# A Two-Helix Minibinder on an AraC/XylS-Type Domain

The target is an HTH araC/xylS-type domain-containing protein from unclassified Ignavibacteriota.

Target sequence (possibly one domain of the full protein): METVENIYHSDMKNDDICVNLYDKDLLEKFILCLLKDIKYSRSVKYYAEILAVSTKKLNYITKKYFGKTAKVYIEERIIENSKKLLSDTPYTVKQISYSMGFTDPTNFNKFFKKHTYITPLMFRQQFIKEHFNHI

Starting binder sequence: SEEEDEEIFDLLLQEAMDDYMLLLREIMRRRGGISRREMIRRMAIYLKKAQREAMERFERGELPEALRQ

Here is the predicted structure of the unmutated complex.
């Protein structure tokens, strides 16, 4: 399981950016919030309200330090979580879609393909092929 | 069209593979878990079975559940 600190460092667009303590605290709390409860069905406003900041402030911080809007960042976290579930568990693609907050698994398939250029099943197939050859 | 046929086959394959993943989950539950290596090995076996089943259903003109209504 990834930690807040590991995700924070992984997602910084530039390791040399000087981050003040308030901004660092906000970014780490945002990552923690996503680790606990990430859903496609939840808006940027939902997460901003939990963090007690405006959506404008949250977007400013994610753009400044991660190089992307809060929405894009959330979508990329959903993709990374989906990849882990596809590789590490026997969960069905349908179950993974519901766990990520999609009400319709076909929308999850389209979303995943849009971001990765392959379907969730194709990703799982590639993982099997790459790891089976070492058995 | 060729694009529609590809979507139909892909969904049939996903549905067949999901059925095998439910079987794998039950096996893991009964055994208190299995190693990552054994899980991947079973998934490889099930993928081959799912591909065969999906092709047979596609050739019969079956539609995936996701496209029924």
């Amino acid at each position: 399981m990834e930690t807040v600190e590991n995700i924070y460092h992984s997602d910084m667009k530039n390791d040399d950016i000087c981050v003040n303590l308030y901004d660092k605290d906000l970014l780490e709390k945002f990552i923690l919030c996503l680790l606990k409860d990430i859903k496609y069905s939840r808006s940027v406003k939902y997460y901003a309200e939990i963090l007690a900041v405006s959506t404008k402030k949250l977007n400013y911080i994610t753009k400044k330090y991660f190089g992307k809007t809060a929405k894009v960042y959330i979508e990329e976290r959903i993709i990374e979580n989906s990849k882990k579930l596809l590789s590490d568990t026997p969960y069905t693609v349908k179950q993974i879609s519901y766990s990520m907050g999609f009400t319709d698994p076909t929308n999850f398939n389209k979303f995943f393909k849009k971001h990765t250029y392959i379907t969730p099943l194709m990703f799982r197939q590639q993982f099997i092929k790459e790891h089976f050859n070492h058995i | 069209s060729e694009e529609e046929d590809e979507e139909i086959f892909d969904l049939l394959l996903q549905e067949a593979m999901d059925d095998y993943m439910l079987l794998l989950r039950e096996i893991m539950r009964r055994r208190g878990g299995i190693s990552r290596r054994e899980m991947i090995r079973r998934m490889a076996i099930y993928l081959k079975k799912a591909q065969r089943e999906a092709m047979e259903r596609f050739e019969r003109g079956e539609l995936p559940e996701a496209l029924r209504q």

Every structure, contact and ranking below is computed by a prediction model, so treat each as a reasonable guess and not as a measurement.

## Helix 1 beside T92 and L121

Problem: D18 sits in the binder's helix 1. The first variant makes the change D18L, swapping a small, negatively charged side chain for a greasy one of similar size. Does the design rank better or worse?

Solution: It ranks far worse, so the starting design remains the best design so far. In that design, the side chain of D18 hydrogen-bonds to the backbone of the target's V93 and also rests against the target's T92. With L18 the model no longer places the binder reliably, so there are no new contacts to read. A likely reason is that leucine's hydrocarbon side chain cannot form the hydrogen bond that aspartate makes.

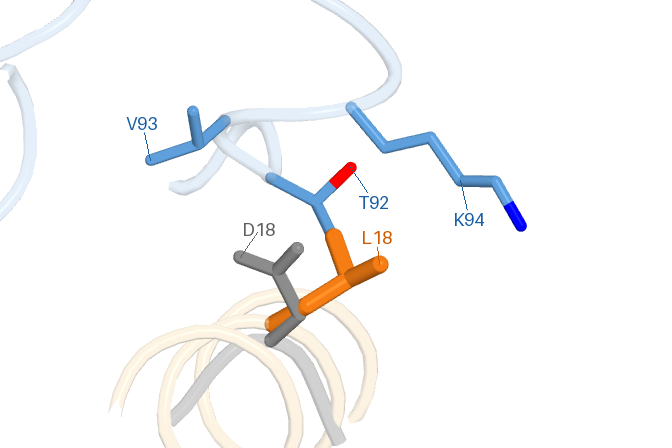
D18L, with the variant laid onto the earlier design's pose: the old side chain is gray, the new one orange, and the target's T92, V93 and K94 blue. Dashes in these pictures mark polar contacts in a single prediction; the text follows the consensus of the predictions, so the two can differ.

Problem: L13 is also in helix 1, nearer the start of the chain. This variant makes the change L13A, trimming a large greasy side chain to a single methyl group. What does the loss of bulk do?

Solution: Predicted binding is improved, and L13A is carried forward as the best design so far. L13 packs against the target's L121, while A13 only grazes it. Meanwhile the binder's L47, in helix 2, picks up a contact with L121, and the binder's M21 loses one with the target's T92. Perhaps the smaller alanine leaves room for L47 to reach L121.

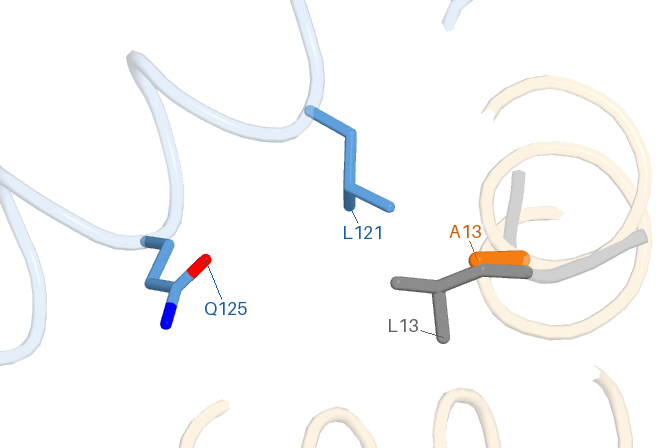
L13A, drawn with the target's L121 and Q125.

## Helix 2 from I128 to D88 and H134

Problem: M43 lies in helix 2 of the binder. The change is M43L, which exchanges a long, flexible greasy side chain for a shorter, branched one. Is one greasy residue as good as another here?

Solution: Not by this calculation: the variant is a far poorer predicted binder and is set aside. M43 packs on the target's R124 and I128, whereas L43 keeps only I128. Contacts also vanish elsewhere in helix 2, where R36 loses its salt bridge with the target's D88 and its packing on F127, and M39 loses its packing on D88. Leucine's shorter reach may explain the missing R124 contact, but the contacts do not fully explain so large a drop.

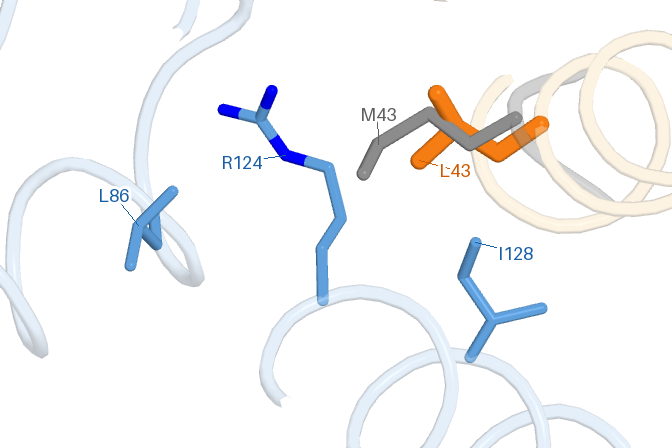
M43L, drawn with the target's L86, R124 and I128.

Problem: K48 is further along helix 2. The change K48E reverses its charge from positive to negative. Does the swap matter?

Solution: Predicted binding is essentially unchanged, and the best design so far stays as it is. K48 only brushes the target's H134, and E48 has no lasting contact with the target at all. With so little contact to lose, even a reversed charge probably has little to act on.

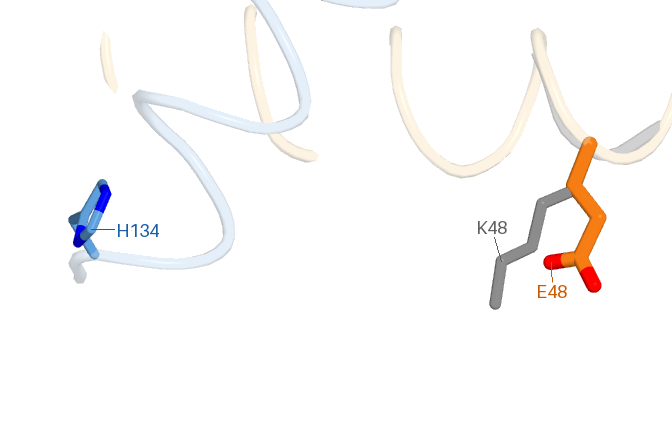
K48E, drawn with the target's H134.

Problem: R36 is near the start of helix 2. The change R36P removes a long, positively charged side chain and puts in proline, a residue that usually fits poorly inside a helix. How does the design fare?

Solution: It ranks about the same, and R36 is kept. This is surprising, because R36 forms a salt bridge with the target's D88 and packs on F127, while P36 holds on to nothing steady. One inference is that the salt bridge adds little to the predicted binding. The result does not show that a real helix would tolerate the proline.

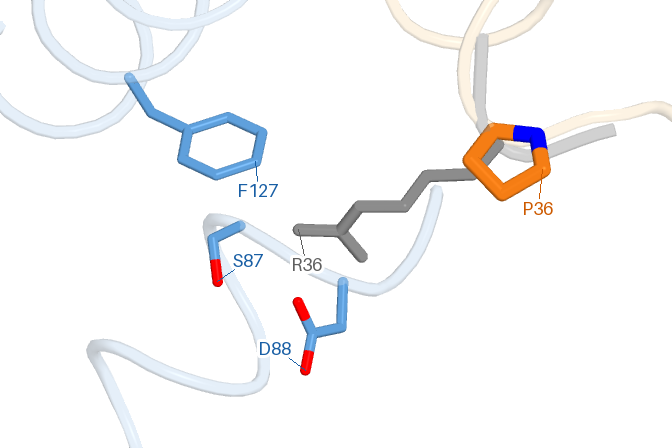
R36P, drawn with the target's S87, D88 and F127.

## Helix 1 from T92 to K110

Problem: Position 18 in helix 1 comes up again, this time with D18Y. Tyrosine is much larger than aspartate and carries an aromatic ring, but it also has a hydroxyl group. Can it take over the role?

Solution: The calculation strongly disfavors it, and D18 stays. In the best design so far, the side chain of D18 hydrogen-bonds to the backbones of the target's V93 and K94 and packs on T92 and V93. Y18 keeps only the T92 contact. The binder's D10 gains a hydrogenbond to the target's T119 and Q14 gains packing on L121, yet M17 loses L121, L22 loses T92 and R36 loses F127. Tyrosine is probably too bulky to replace the compact acid.

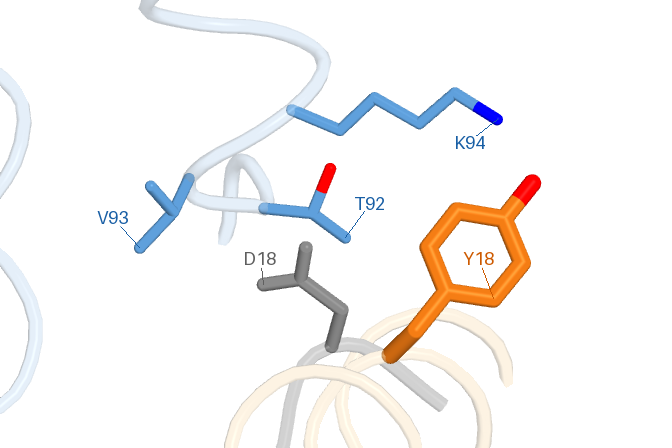
D18Y, drawn with the target's T92, V93 and K94.

Problem: E7 is near the start of helix 1. The change E7D keeps the negative charge but shortens the side chain by one carbon. Is the difference noticeable?

Solution: No clear difference appears in the ranking, and E7 is retained. E7 lightly touches the target's K110, and D7 lightly touches K113 instead. Both are acids beside a lysine, so the chemistry is much the same before and after.

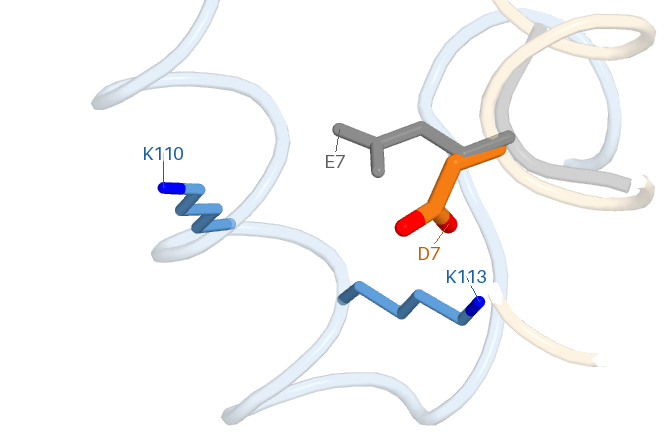
E7D, drawn with the target's K110 and K113.

## Helix 2 around F132

Problem: A44 sits in helix 2 next to M43. The change A44S adds one small hydroxyl group. Does a touch of polarity help or hurt?

Solution: Neither, as far as the model can tell: the variant ranks level with the best design so far, which is left alone. A44 makes slight contact with the target's I128 and F132, and S44 makes slight contact with I128 only. Serine is nearly as small as alanine, which fits the lack of effect.

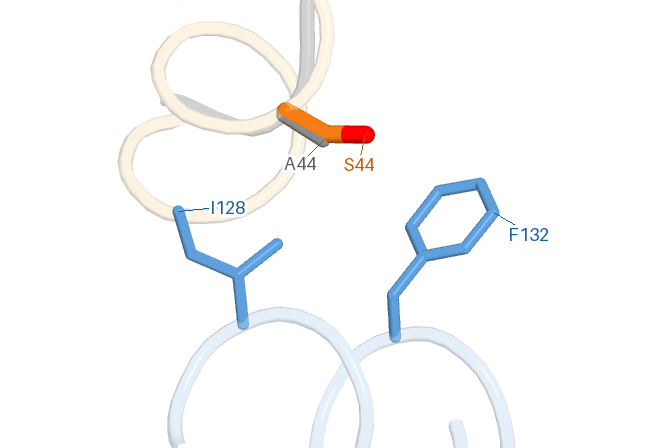
A44S, drawn with the target's I128 and F132.

Problem: R41 is in the same helix. The change R41K trades one long, positively charged side chain for another. Is arginine special here?

Solution: Apparently not, since predicted binding is about the same and R41 is kept. Both side chains pack against the target's F132. Their shared length and charge probably make them interchangeable at this spot.

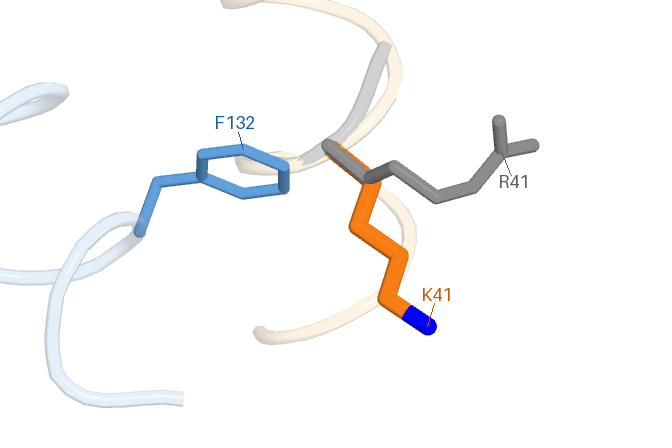
R41K, drawn with the target's F132.

## Both helices, from V93 to Q125

Problem: At position 18 of helix 1, the change D18N gives a side chain almost the same size and shape as aspartate, but without the negative charge. Is the shape enough?

Solution: It is not enough for the model, which ranks the variant far worse, and D18 stays in place. N18 still packs on the target's T92 and still hydrogen-bonds to the backbone of V93. It loses the hydrogen bond to the backbone of K94 and the packing on V93. As the size barely changes, the missing negative charge is a reasonable suspect.

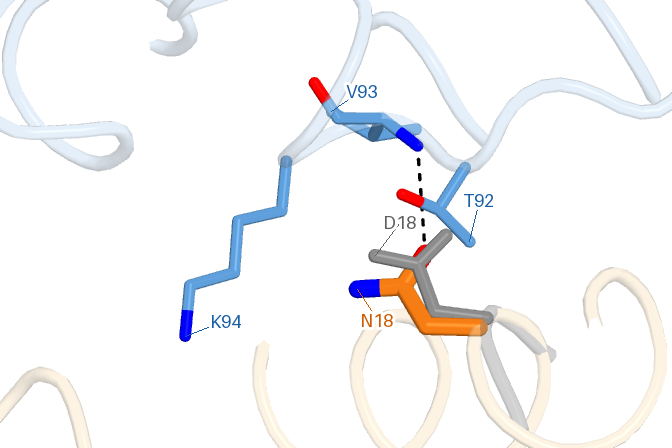
D18N, drawn with the target's T92, V93 and K94.

Problem: L47, in helix 2, packs on the target's L121 and Q125. The change L47W puts a much larger aromatic side chain there. Does more surface mean a better fit?

Solution: The variant ranks worse, so L47 is kept. W47 still packs on both L121 and Q125, and the binder's L11 gains a contact with the target's T106. In exchange, the binder's M39 loses its packing on the target's D88 and T89. The extra bulk may shift how the helix sits, which would fit the loss at M39.

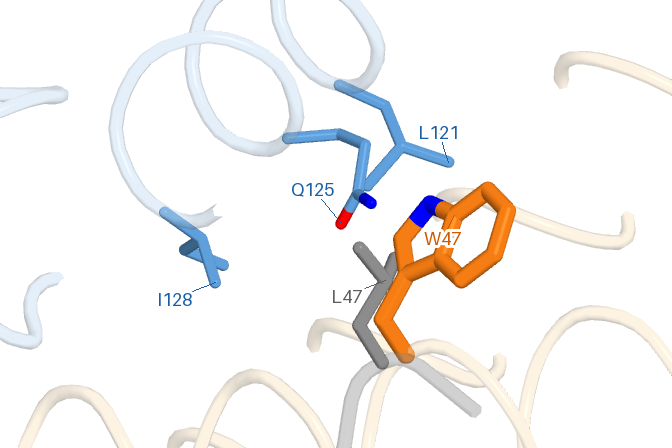
L47W, drawn with the target's L121, Q125 and I128.

Problem: E6 is near the start of helix 1. The change E6N removes a negative charge and shortens the side chain. What follows?

Solution: Nothing much: the ranking holds about steady, and E6 remains. Neither E6 nor N6 has a steady contact with the target, so a muted response is what one would expect.

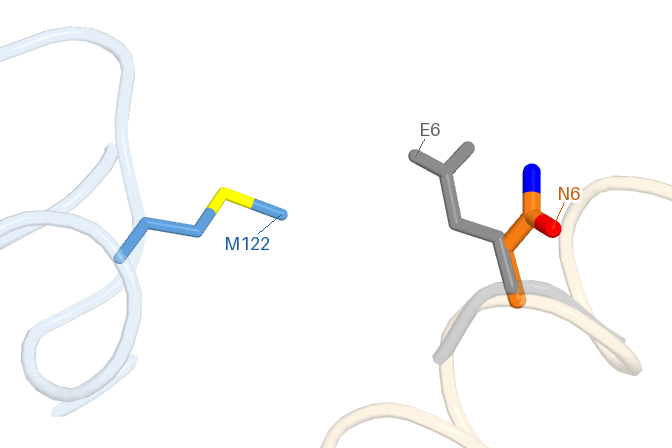
E6N, drawn with the target's M122.

## Helix 1 along P90 and Y91

Problem: R25 lies toward the end of helix 1. The change R25Q replaces a long, positively charged side chain with a shorter, neutral one that can still hydrogen-bond. Is the charge needed?

Solution: The calculation favors the change, and R25Q joins L13A in the best design so far. R25 packs on the target's P90 and Y91 and hydrogen-bonds to Q95. Q25 keeps all of that and adds a side-chain hydrogen bond to the backbone of P90, although the binder's R36 loses its packing on F127. The added bond may account for the gain, and the positive charge seems unnecessary here.

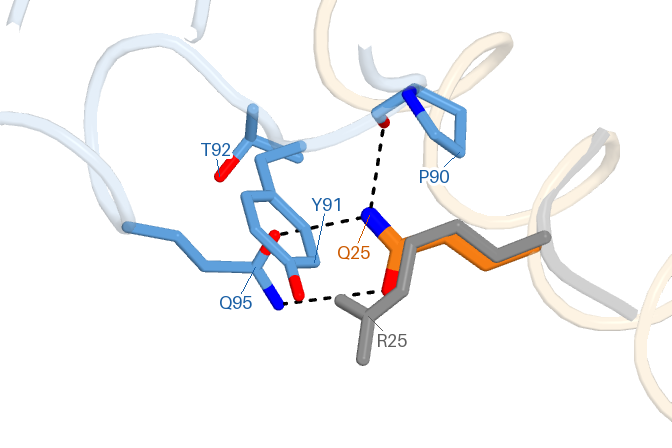
R25Q, drawn with the target's P90, Y91, T92 and Q95.

Problem: The change D18M returns to position 18 with a long, flexible, greasy side chain. Could methionine succeed by packing alone?

Solution: The model says no, placing the variant far below the best design so far, which keeps D18. M18 still packs on the target's T92 but loses the V93 packing and both hydrogen bonds to the backbones of V93 and K94. The binder's D10 gains packing and a hydrogen bond at the target's T119, without making up the difference. An uncharged, greasy side chain has no means of replacing what the acid offers.

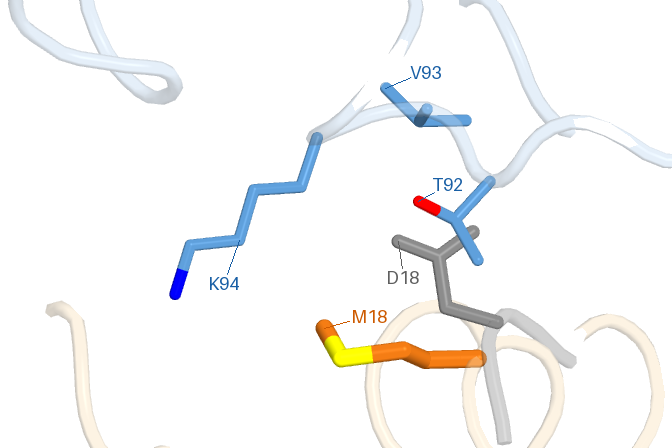
D18M, drawn with the target's T92, V93 and K94.

Problem: L24 neighbors position 25 in helix 1. The change L24K swaps a greasy side chain for a longer, positively charged one. Does the interface accept it?

Solution: Predicted binding is reduced, and L24 stays. L24 packs on the target's P90, but K24 finds no steady partner. The binder's Q14 gains packing on P120 and a side-chain hydrogen bond to the backbone of L121, yet the variant still falls behind. Lysine's charge probably makes it a poor substitute for leucine against a greasy proline.

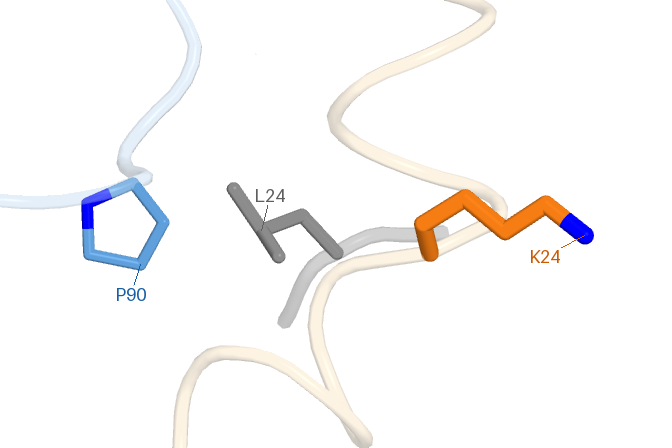
L24K, drawn with the target's P90.

## From T89 across to N109 and M122

Problem: The change M43Y revisits helix 2 with an aromatic side chain that also carries a hydroxyl. Does a new polar group repay the loss of methionine?

Solution: The variant is a poorer predicted binder, so M43 is kept. Y43 gains a side-chain hydrogen bond to the backbone of the target's T89 and still packs on I128, but it gives up R124. Elsewhere in the binder, Q25 loses its packing on Y91 and Q51 its hydrogen bond to Q125. Tyrosine's rigid ring may be a worse match here than flexible methionine.

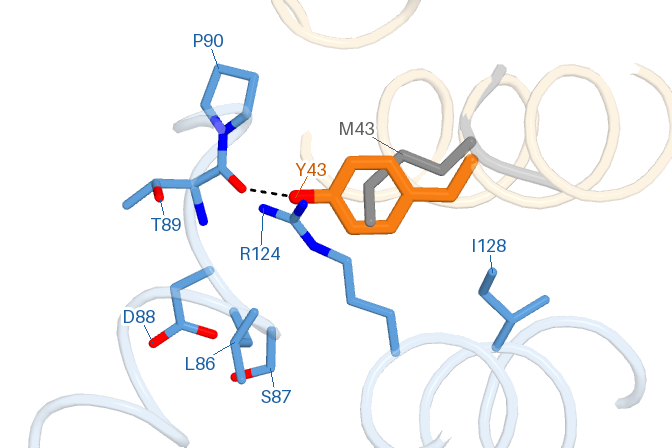
M43Y, drawn with the target's L86, S87, D88, T89, P90, R124 and I128.

Problem: Q14 is in helix 1, one turn before D18. The change Q14Y replaces a medium-sized polar side chain with a large aromatic one. Can the ring do the same work?

Solution: The variant ranks far worse, and Q14 remains. Q14 packs on the target's V93 and hydrogen-bonds to N109. Y14 keeps the packing but loses the bond. Other binder residues lose contacts too: D18 with V93, L47 with L121, and Q51 with Q125. Tyrosine's size may disturb these neighbors.

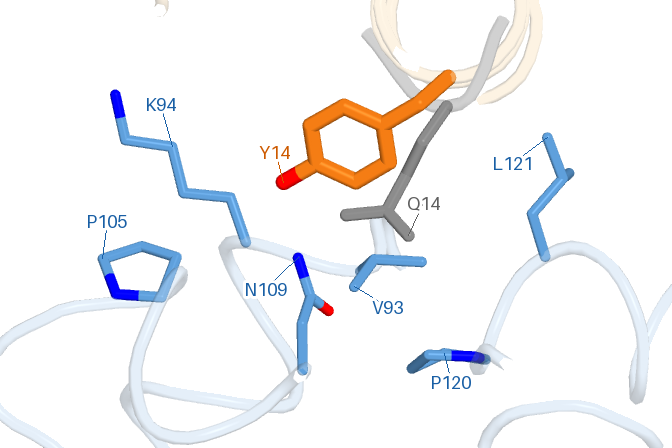
Q14Y, drawn with the target's V93, K94, P105, N109, P120 and L121.

Problem: D10 is one turn before Q14. The change D10E keeps the charge and lengthens the side chain by one carbon. Does the extra reach pay off?

Solution: It makes no real difference to the ranking, and D10 is kept. D10 lightly touches the target's T119 and M122, while E10 packs more firmly on M122. The charge is the same in both, and the firmer contact evidently adds little to the prediction.

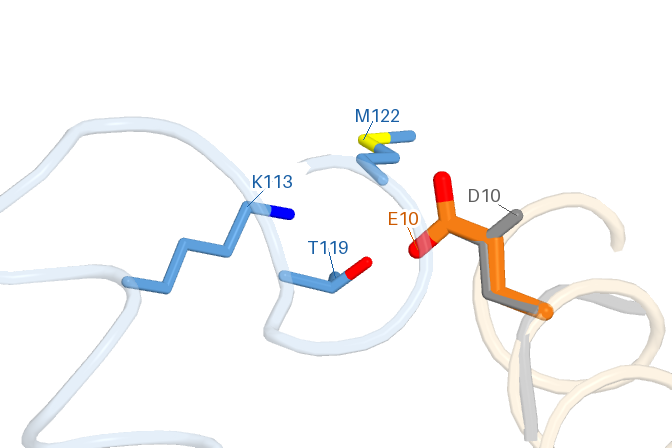
D10E, drawn with the target's K113, T119 and M122.

## The final design

The overall best design carries two changes from the start, L13A and R25Q, and ranks far better than the starting design. The model is confident in its predicted interface.

Final binder sequence: SEEEDEEIFDLLAQEAMDDYMLLLQEIMRRRGGISRREMIRRMAIYLKKAQREAMERFERGELPEALRQ

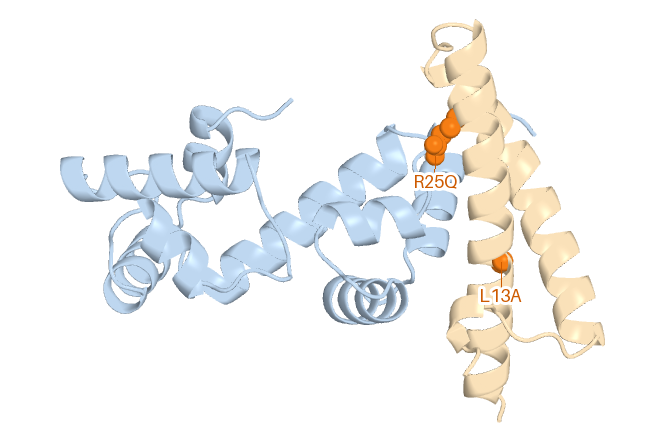
The whole final complex, with the target pale blue, the binder pale orange, and the side chains that differ from the start shown as orange spheres.

## What this target wants from a binder

The clearest lesson is at position 18 of the binder. The predictions favor a compact, negatively charged side chain that can hydrogen-bond to the backbones of the target's V93 and K94. Leucine, tyrosine, asparagine and methionine all rank far worse, and asparagine shows that similar size with partial hydrogen bonding is not enough.

At position 14, the predictions favor glutamine, which reaches the target's N109, over bulky tyrosine. At position 25, they favor neutral glutamine over arginine, beside P90, Y91 and Q95. Position 24 does better with greasy leucine against P90 than with charged lysine.

On helix 2, position 43 favors flexible methionine, which touches both R124 and I128. Leucine and tyrosine each lose the R124 contact and rank lower, though other contacts change as well. Position 47 favors leucine over tryptophan, and position 13 favors small alanine over leucine, so filling space is not always a gain near L121.

Positions 6, 7, 10, 36, 41, 44 and 48 look tolerant of the single changes tried, which makes them less promising places to seek a large improvement. The proline result at 36 deserves caution, since proline often disrupts helices. M17, M21, L22, M28, M39 and I40 also line the predicted interface, but none was varied, so their importance remains open.

In short, the predictions favor keeping the acid at 18 and the polar reach at 14 and 25, matching greasy side chains to the target's greasy patches, and avoiding both added bulk at 14 and 47 and a lysine at 24.